# Tuning a nanobody against a Kushneria repressor

The target is the biofilm growth-associated repressor from Kushneria, or possibly one domain of it: MNARTIFILDDHSAIDGQHDHEVTIFRAMAHPDRYRVLKILAAEGEMQVGQINEWIALGQSALSQNLKVLRDAGLVDTRRESQRIYYSFRKSQGASLPQSVAELFG

The starting binder is a 126-residue nanobody: QVQLQESGGGLVQAGGSLRLSCAASGSTSSITQYGWYRQAPGKEREFVAGIIVADITNYADSVKGRFTISRDNAKNTVYLQMNSLKPEDTAVYYCAVKPKGSSASGLRNPGGPGYWGQGTQVTVSS

The two are predicted to dock like this:
Amino acid sequence: MNARTIFILDDHSAIDGQHDHEVTIFRAMAHPDRYRVLKILAAEGEMQVGQINEWIALGQSALSQNLKVLRDAGLVDTRRESQRIYYSFRKSQGASLPQSVAELFG
Amino acid sequence: QVQLQESGGGLVQAGGSLRLSCAASGSTSSITQYGWYRQAPGKEREFVAGIIVADITNYADSVKGRFTISRDNAKNTVYLQMNSLKPEDTAVYYCAVKPKGSSASGLRNPGGPGYWGQGTQVTVSS
């Protein structure tokens, strides 16, 4: 089957885009420390890396790399204030996930 | 405005156990982090344990493996289960909380949490 055949159906392209988006999110969350970071940010709001590191048993360089993975997946935002960086959880990125997860397990 | 009330302190022999409770009341919806601290006579108050969400905790090295912090969101209560107690654990134990979105300081450093309980005495005899 070639790519042009699949591309004919717009509804299929939108469904494929949603699955790729959800897989990107799931892949970024499939790590205990990254999942913990999201739970921490959801509860607290904005945090600097040092504040997050009070709760994550990683060196700060390793934590920063995991924050980059979450940021690249669109799950965290950064806000700069002078030399300080504040991380926050972008919940809107996963707005479709509660329904999708419920359909899989429900 | 948040009020904190500790309970469960007392006298116990070395090797024994105690469970401390801290009930929060008032404007509790903004509380994100709970901590337990202790102060022995002539010493500075020190961090013992903290909890931010149900399964994300932090412990001072001196209590790891012996103490367990937990919370009951329905009761706005945090607990400290203290096992294998040592005379060195003798102190006044304080519950404290940090509201959501407060300053850059954390439970361990500096300035600490925003609201404190009055403390409960724990005495461990040899």
């Amino acid at each position: 089957m070639n790519a042009r055949t699949i591309f004919i159906l717009d509804d299929h392209s939108a469904i494929d885009g949603q699955h790729d988006h959800e897989v990107t999110i799931f892949r970024a969350m499939a790590h205990p420390d990254r999942y913990r970071v999201l739970k921490i940010l959801a509860a607290e709001g904005e945090m600097q890396v040092g504040q997050i590191n009070e709760w994550i048993a990683l060196g700060q360089s390793a934590l920063s790399q995991n924050l980059k993975v979450l940021r690249d997946a669109g799950l965290v935002d950064t806000r700069r204030e002078s030399q300080r960086i504040y991380y926050s959880f972008r919940k809107s990125q996963g707005a479709s996930l509660p329904q999708s997860v419920a359909e899989l397990f429900g | 405005q948040v009020q904190l009330q500790e309970s469960g302190g007392g006298l116990v022999q070395a090797g024994g156990s105690l469970r401390l409770s801290c009930a929060a009341s008032g404007s509790t919806s903004s509380i994100t982090q709970y901590g337990w601290y202790r102060q022995a006579p002539g010493k500075e108050r020190e961090f013992v344990a903290g909890i931010i969400v149900a399964d994300i905790t932090n412990y001072a090295d001196s209590v790891k493996g012996r103490f367990t912090i937990s919370r009951d969101n329905a009761k706005n209560t945090v607990y400290l289960q203290m096992n294998s107690l040592k005379p060195e654990d003798t102190a006044v134990y304080y519950c404290a909380v940090k509201p959501k979105g407060s300053s850059a300081s954390g439970l361990r450093n500096p300035g600490g949490p925003g609201y404190w309980g009055q403390g409960t005495q724990v005495t461990v005899s040899s």

The site is mostly helical, taking in target R36, K39, I40, A43, E44, Q51, E54 and W55, with M47 and Q48 in loops and R84 on a strand. The nanobody approaches it with all three binding loops, CDR1, CDR2 and CDR3. Mutations are always in the binder, which is numbered sequentially rather than by an antibody scheme. Every structure and outcome here is a computer prediction, not a measurement.

## 1. I52F

This variant is predicted to bind more weakly than the start. In CDR2, I52 rests against target I40 and W55. Phenylalanine also reaches target A43, E44 and M47, but binder Q33 loses its hydrogen bond to E44, so the ring may be crowding its neighbors.

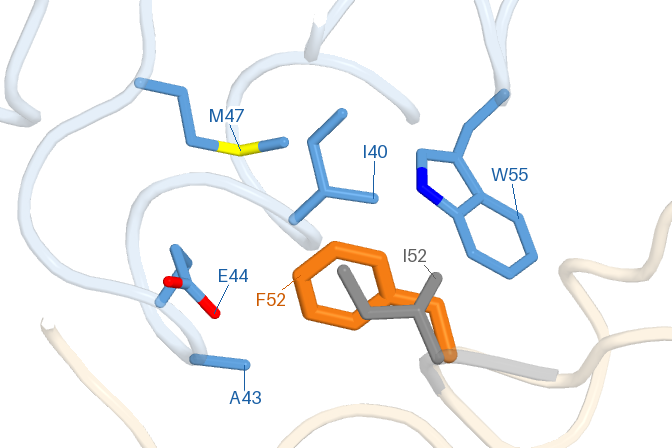
I52F beside target I40, A43, E44, M47 and W55, with the old side chain gray, the new one orange and target residues blue. The close-ups each come from a single predicted structure, whose polar contacts are dashed; the text counts only contacts that most of the models share.

## 2. G50E and G101Y

The pair is expected to make a much weaker binder. G50 in CDR2 grazes target W55, and the backbone of G101 in CDR3 hydrogen-bonds to target E44. The variant has no reliable predicted pose, so neither mutation can be singled out.

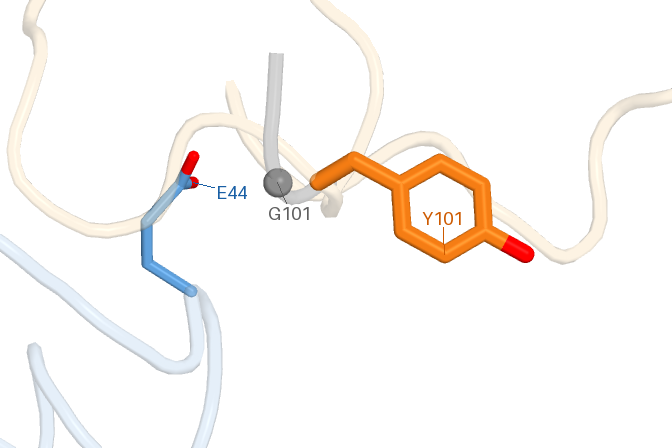
G101Y near target E44, with the variant laid onto the earlier pose.

## 3. A54T and L107F

This variant is predicted to bind more tightly and becomes the best design so far. In CDR2, threonine meets target K39, where alanine made no lasting contact. In CDR3, L107 leaned on target W55; F107 instead forms a backbone hydrogen bond to target E54, as does binder R108. These gains may outweigh a lost salt bridge between binder K98 and target E44. Both mutations carry forward, their separate contributions unknown.

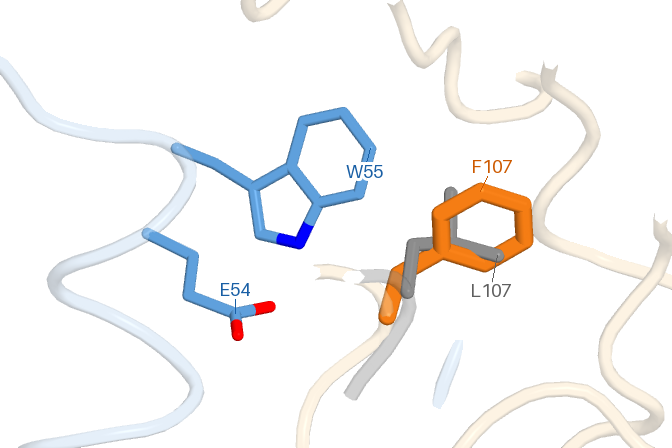
L107F beside target E54 and W55.

## 4. G50A and K100Y

Predicted binding is far weaker than for the best design so far. Alanine presses on target W55, tyrosine keeps lysine's contact with target E44, and binder K98 regains its salt bridge. However, binder A104, F107 and R108 lose their backbone hydrogen bonds to target Q51 and E54, suggesting that CDR3 shifts.

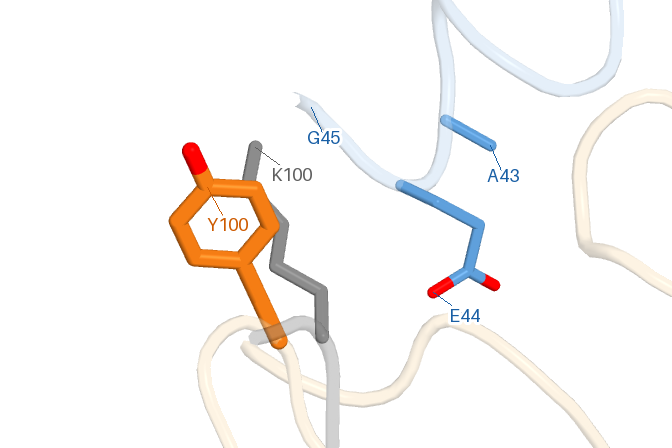
K100Y beside target A43, E44 and G45.

## 5. G106S

A weaker binder is expected. Serine turns a glancing CDR3 contact with target E54 into a hydrogen bond, and binder F107 meets target W55. But binder R108 loses its backbone bond to E54, perhaps because the loop needs glycine's flexibility.

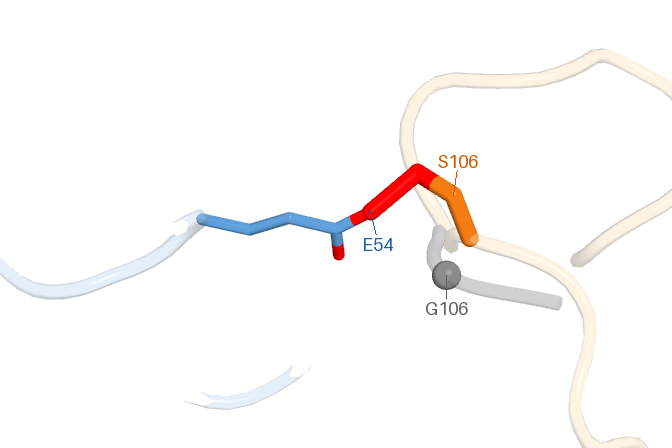
G106S beside target E54.

## 6. S105D and F107D

Together these are predicted to bind much more weakly. S105 brushed target Q51 and F107 bonded to target E54; neither aspartate holds a contact. Binder R108 also leaves E54, despite new CDR2 contacts with target R36 and K39. Repulsion between the added acids and E54 is a plausible cause.

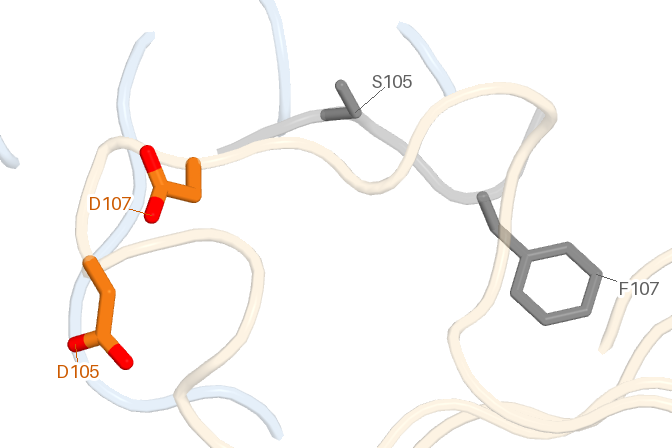
F107D and S105D, with the old binder laid onto the new pose and no target residue close enough to draw.

## 7. K100R

Predicted binding is essentially unchanged, so K100 stays. Both long, positive CDR3 side chains lie against target E44. Arginine adds a hydrogen bond to the backbone of target A43, with no evident benefit.

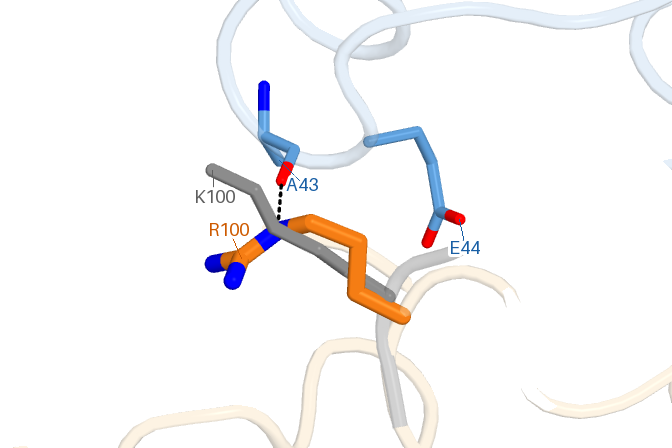
K100R beside target A43 and E44.

## 8. Q33R and R108K

This variant is expected to be a far weaker binder. In CDR1, arginine replaces glutamine's hydrogen bond to target E44 with a salt bridge and still touches target W55. K108, though, only skims target E54, losing R108's packing and backbone bond. Both mutations could contribute to the drop.

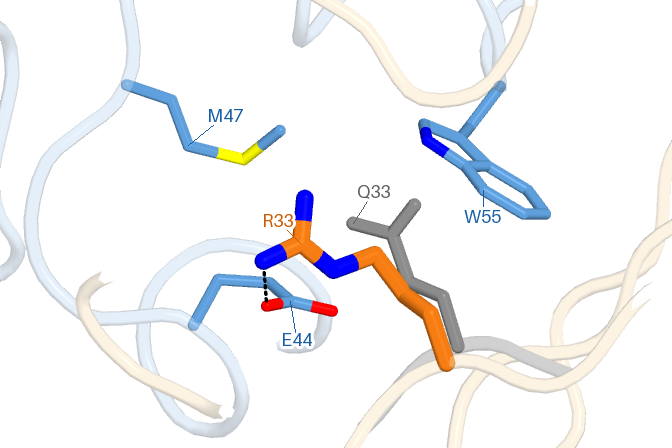
Q33R beside target E44, M47 and W55.

## 9. I52W

Tryptophan here is predicted to bind much more weakly. Like phenylalanine, it extends beyond target I40 and W55 to A43, E44 and M47. CDR2 gains contacts with target K39, but binder Q33 loses E44 and W55, and binder I56 also leaves W55. A big ring seems to displace useful neighbors.

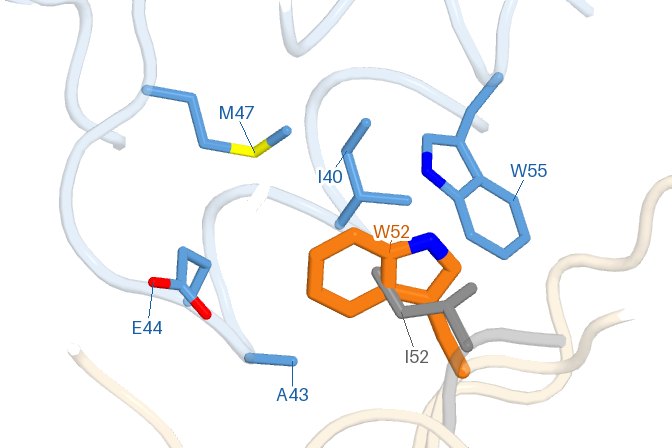
I52W among target I40, A43, E44, M47 and W55.

## 10. N58Y and P99K

A much weaker binder is predicted. At the edge of CDR2, tyrosine keeps asparagine's contact with target W55 but not its hydrogen bond to the target E54 backbone. In CDR3, lysine loses proline's faint touch on target E44. The missing bond or the loss of proline's rigidity could be responsible.

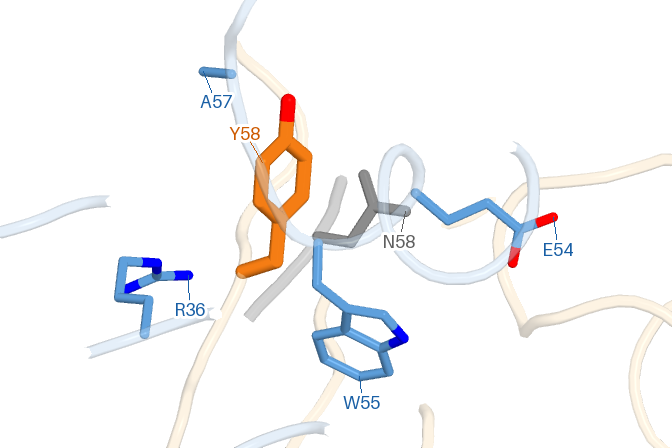
N58Y near target R36, E54, W55 and A57.

## 11. N109S

This mutation is predicted to weaken binding. Both residues only graze target E54, yet binder A104 and R108 lose their backbone bonds to target Q51 and E54. Asparagine may help hold CDR3 in shape.

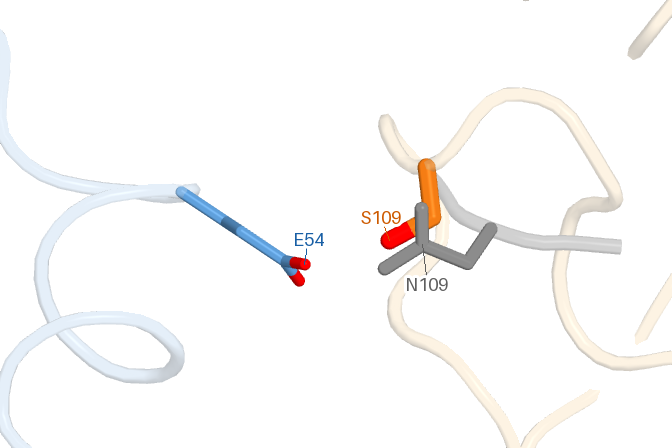
N109S near target E54.

## 12. I51V

The variant is expected to bind about as well, and I51 is retained. Either CDR2 side chain scarcely reaches target W55, which fits the small effect of removing one carbon.

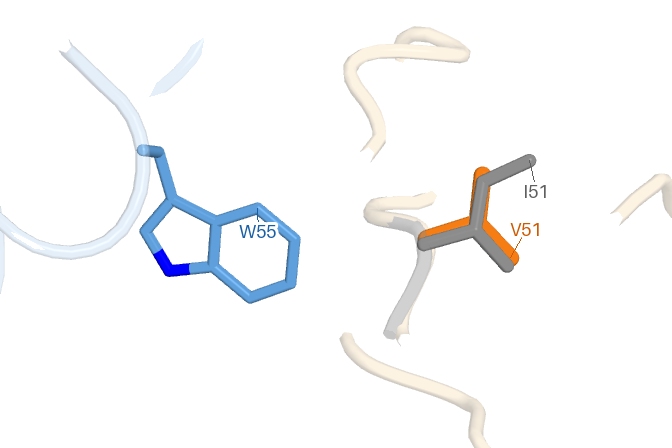
I51V near target W55.

## 13. R108N

Predicted binding is weaker. Asparagine still lies against target E54, but bonds to that residue's backbone, whereas arginine bonded through its own backbone. Since the lysine variant also lost that bond, arginine's particular shape may matter along with its charge.

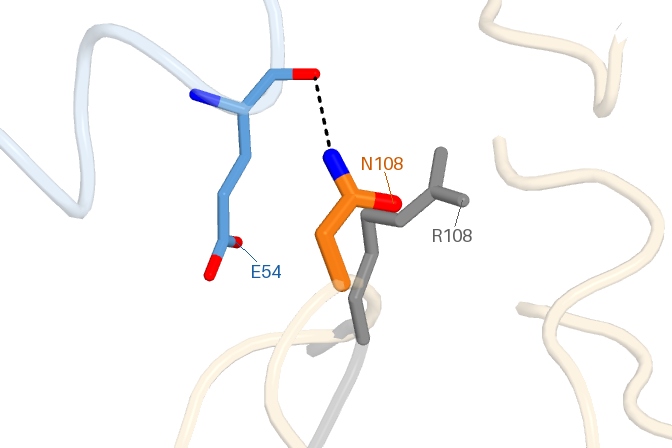
R108N beside target E54.

## 14. G50W

This is expected to be a much weaker binder. Tryptophan presses on target W55, which glycine hardly touched, and binder A104 and R108 lose their backbone bonds to target Q51 and E54. All three variants replacing G50 fare badly, this one without a second mutation, suggesting little room for a side chain.

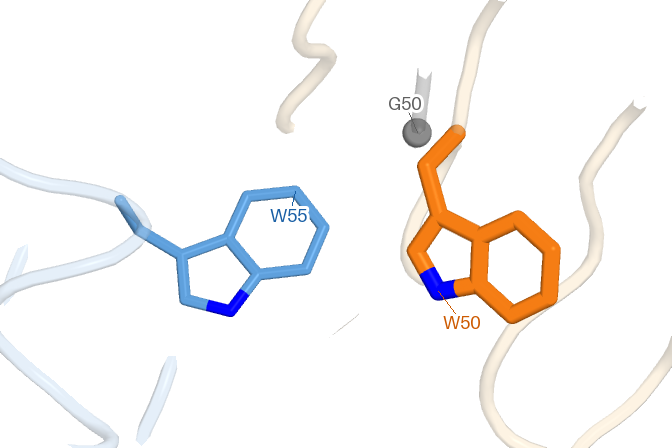
G50W beside target W55.

## 15. V53R

The variant is predicted to bind more weakly. Where valine brushed target A43 from CDR2, arginine lies against it and bonds to its backbone. Binder T54 also gains hydrogen bonds to target K39. These contacts do not explain the decline.

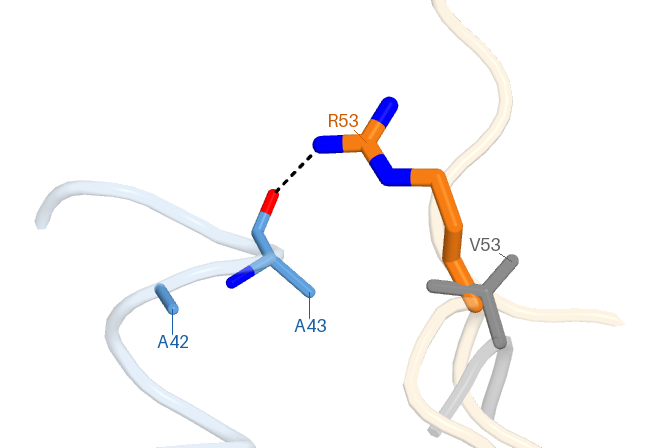
V53R beside target A42 and A43.

## 16. N58S

Tighter binding is predicted, making this the best design so far, with S58 joining T54 and F107. Serine keeps both the hydrogen bond to the target E54 backbone and the contact with target W55. Binder F107 now settles on W55, while binder I56 leaves it. Unlike tyrosine, the small serine may make room while preserving the bond.

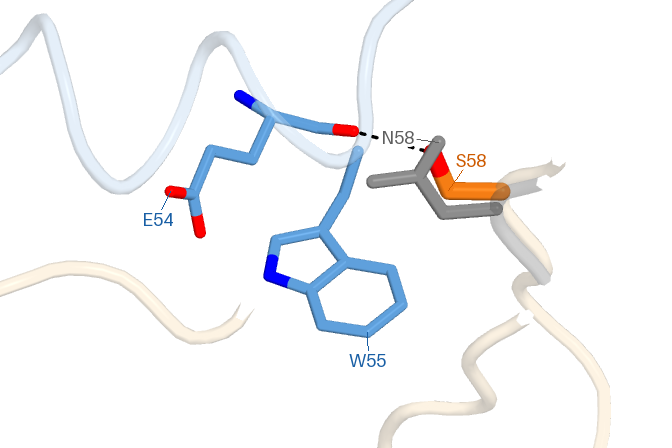
N58S beside target E54 and W55.

## 17. D55G and A104Y

Against the new best design so far, this pair is predicted to bind far more weakly. Glycine removes CDR2's salt bridge to target K39. Tyrosine trades alanine's backbone bond to target Q51 for glancing contacts with M47, Q51 and E54, and binder S58 loses its hydrogen bond. Several polar anchors vanish together, so the cost cannot be divided.

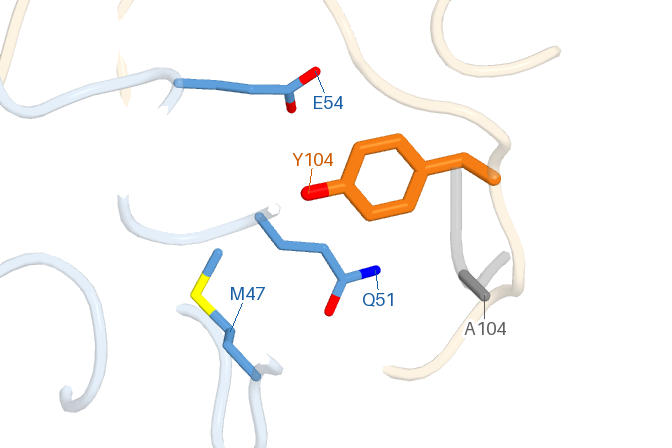
A104Y near target M47, Q51 and E54, with the old binder laid onto the new pose.

## 18. G101D and S103Q

The expected result is a much weaker binder. Aspartate loses glycine's light contact with target E44, possibly through charge repulsion. Glutamine gives up serine's backbone bond to target Q51 and merely skims target Y86. Binder A104 also loses its bond to Q51, and binder D55 its salt bridge to target K39.

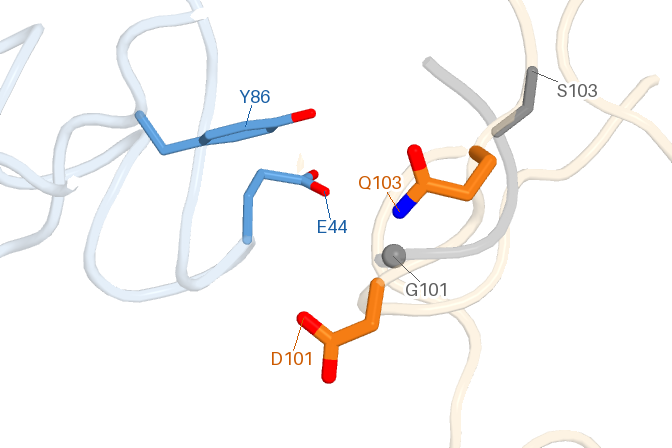
S103Q and G101D, with target E44 and Y86.

## 19. I52F and K98R

This combination is predicted to bind more weakly. Phenylalanine adds target A43 and M47 to isoleucine's contacts. Arginine forms a salt bridge with target E44, where lysine only grazed Q51, but the bridge from binder D55 to target K39 breaks. The outcome matches I52F alone, leaving the effect of K98R unclear.

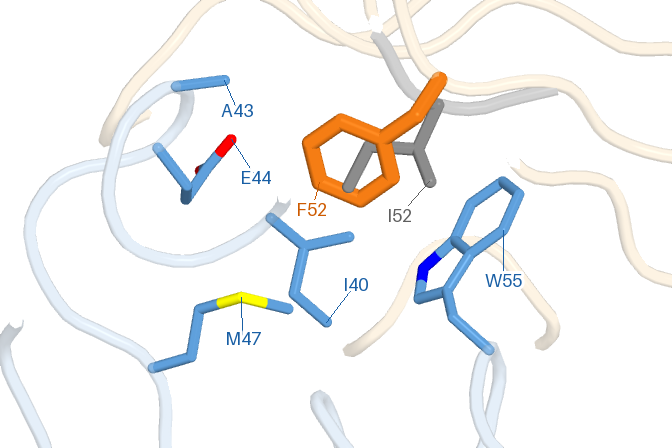
I52F among target I40, A43, E44, M47 and W55.

## What this target wants

The best design overall is variant 16, carrying A54T, N58S and L107F. Its modelled interface is confident, and it is predicted to bind much more tightly than the start: QVQLQESGGGLVQAGGSLRLSCAASGSTSSITQYGWYRQAPGKEREFVAGIIVTDITSYADSVKGRFTISRDNAKNTVYLQMNSLKPEDTAVYYCAVKPKGSSASGFRNPGGPGYWGQGTQVTVSS

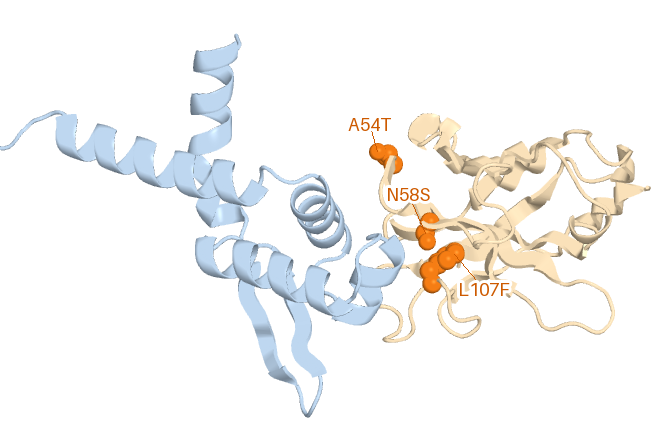
The final complex, with the target pale blue, the binder pale orange and the changed side chains as orange spheres.

The predictions favor a snug hydrophobic center: binder I52 on target I40 and W55, I56 on target R36 and I40, and F107 on W55. Around it sit polar anchors. Binder T32 and Q33 hydrogen-bond to target E44, a long lysine or arginine at binder position 100 lies against E44, and acidic binder D55 pairs with target K39. A small hydrogen-bonding serine at binder position 58 reaches the target E54 backbone.

They also favor a CDR3 whose backbone bonds to target Q51 through binder S103 and A104, and to target E54 through binder F107 and R108. Keeping G106, R108 and N109 appears to support that shape.

The changes they disfavor are aromatic rings at binder position 52, side chains at position 50, and, on evidence from paired mutations only, CDR3 acids near target E44 or E54. A new contact seems to be worth little here when it costs an existing anchor.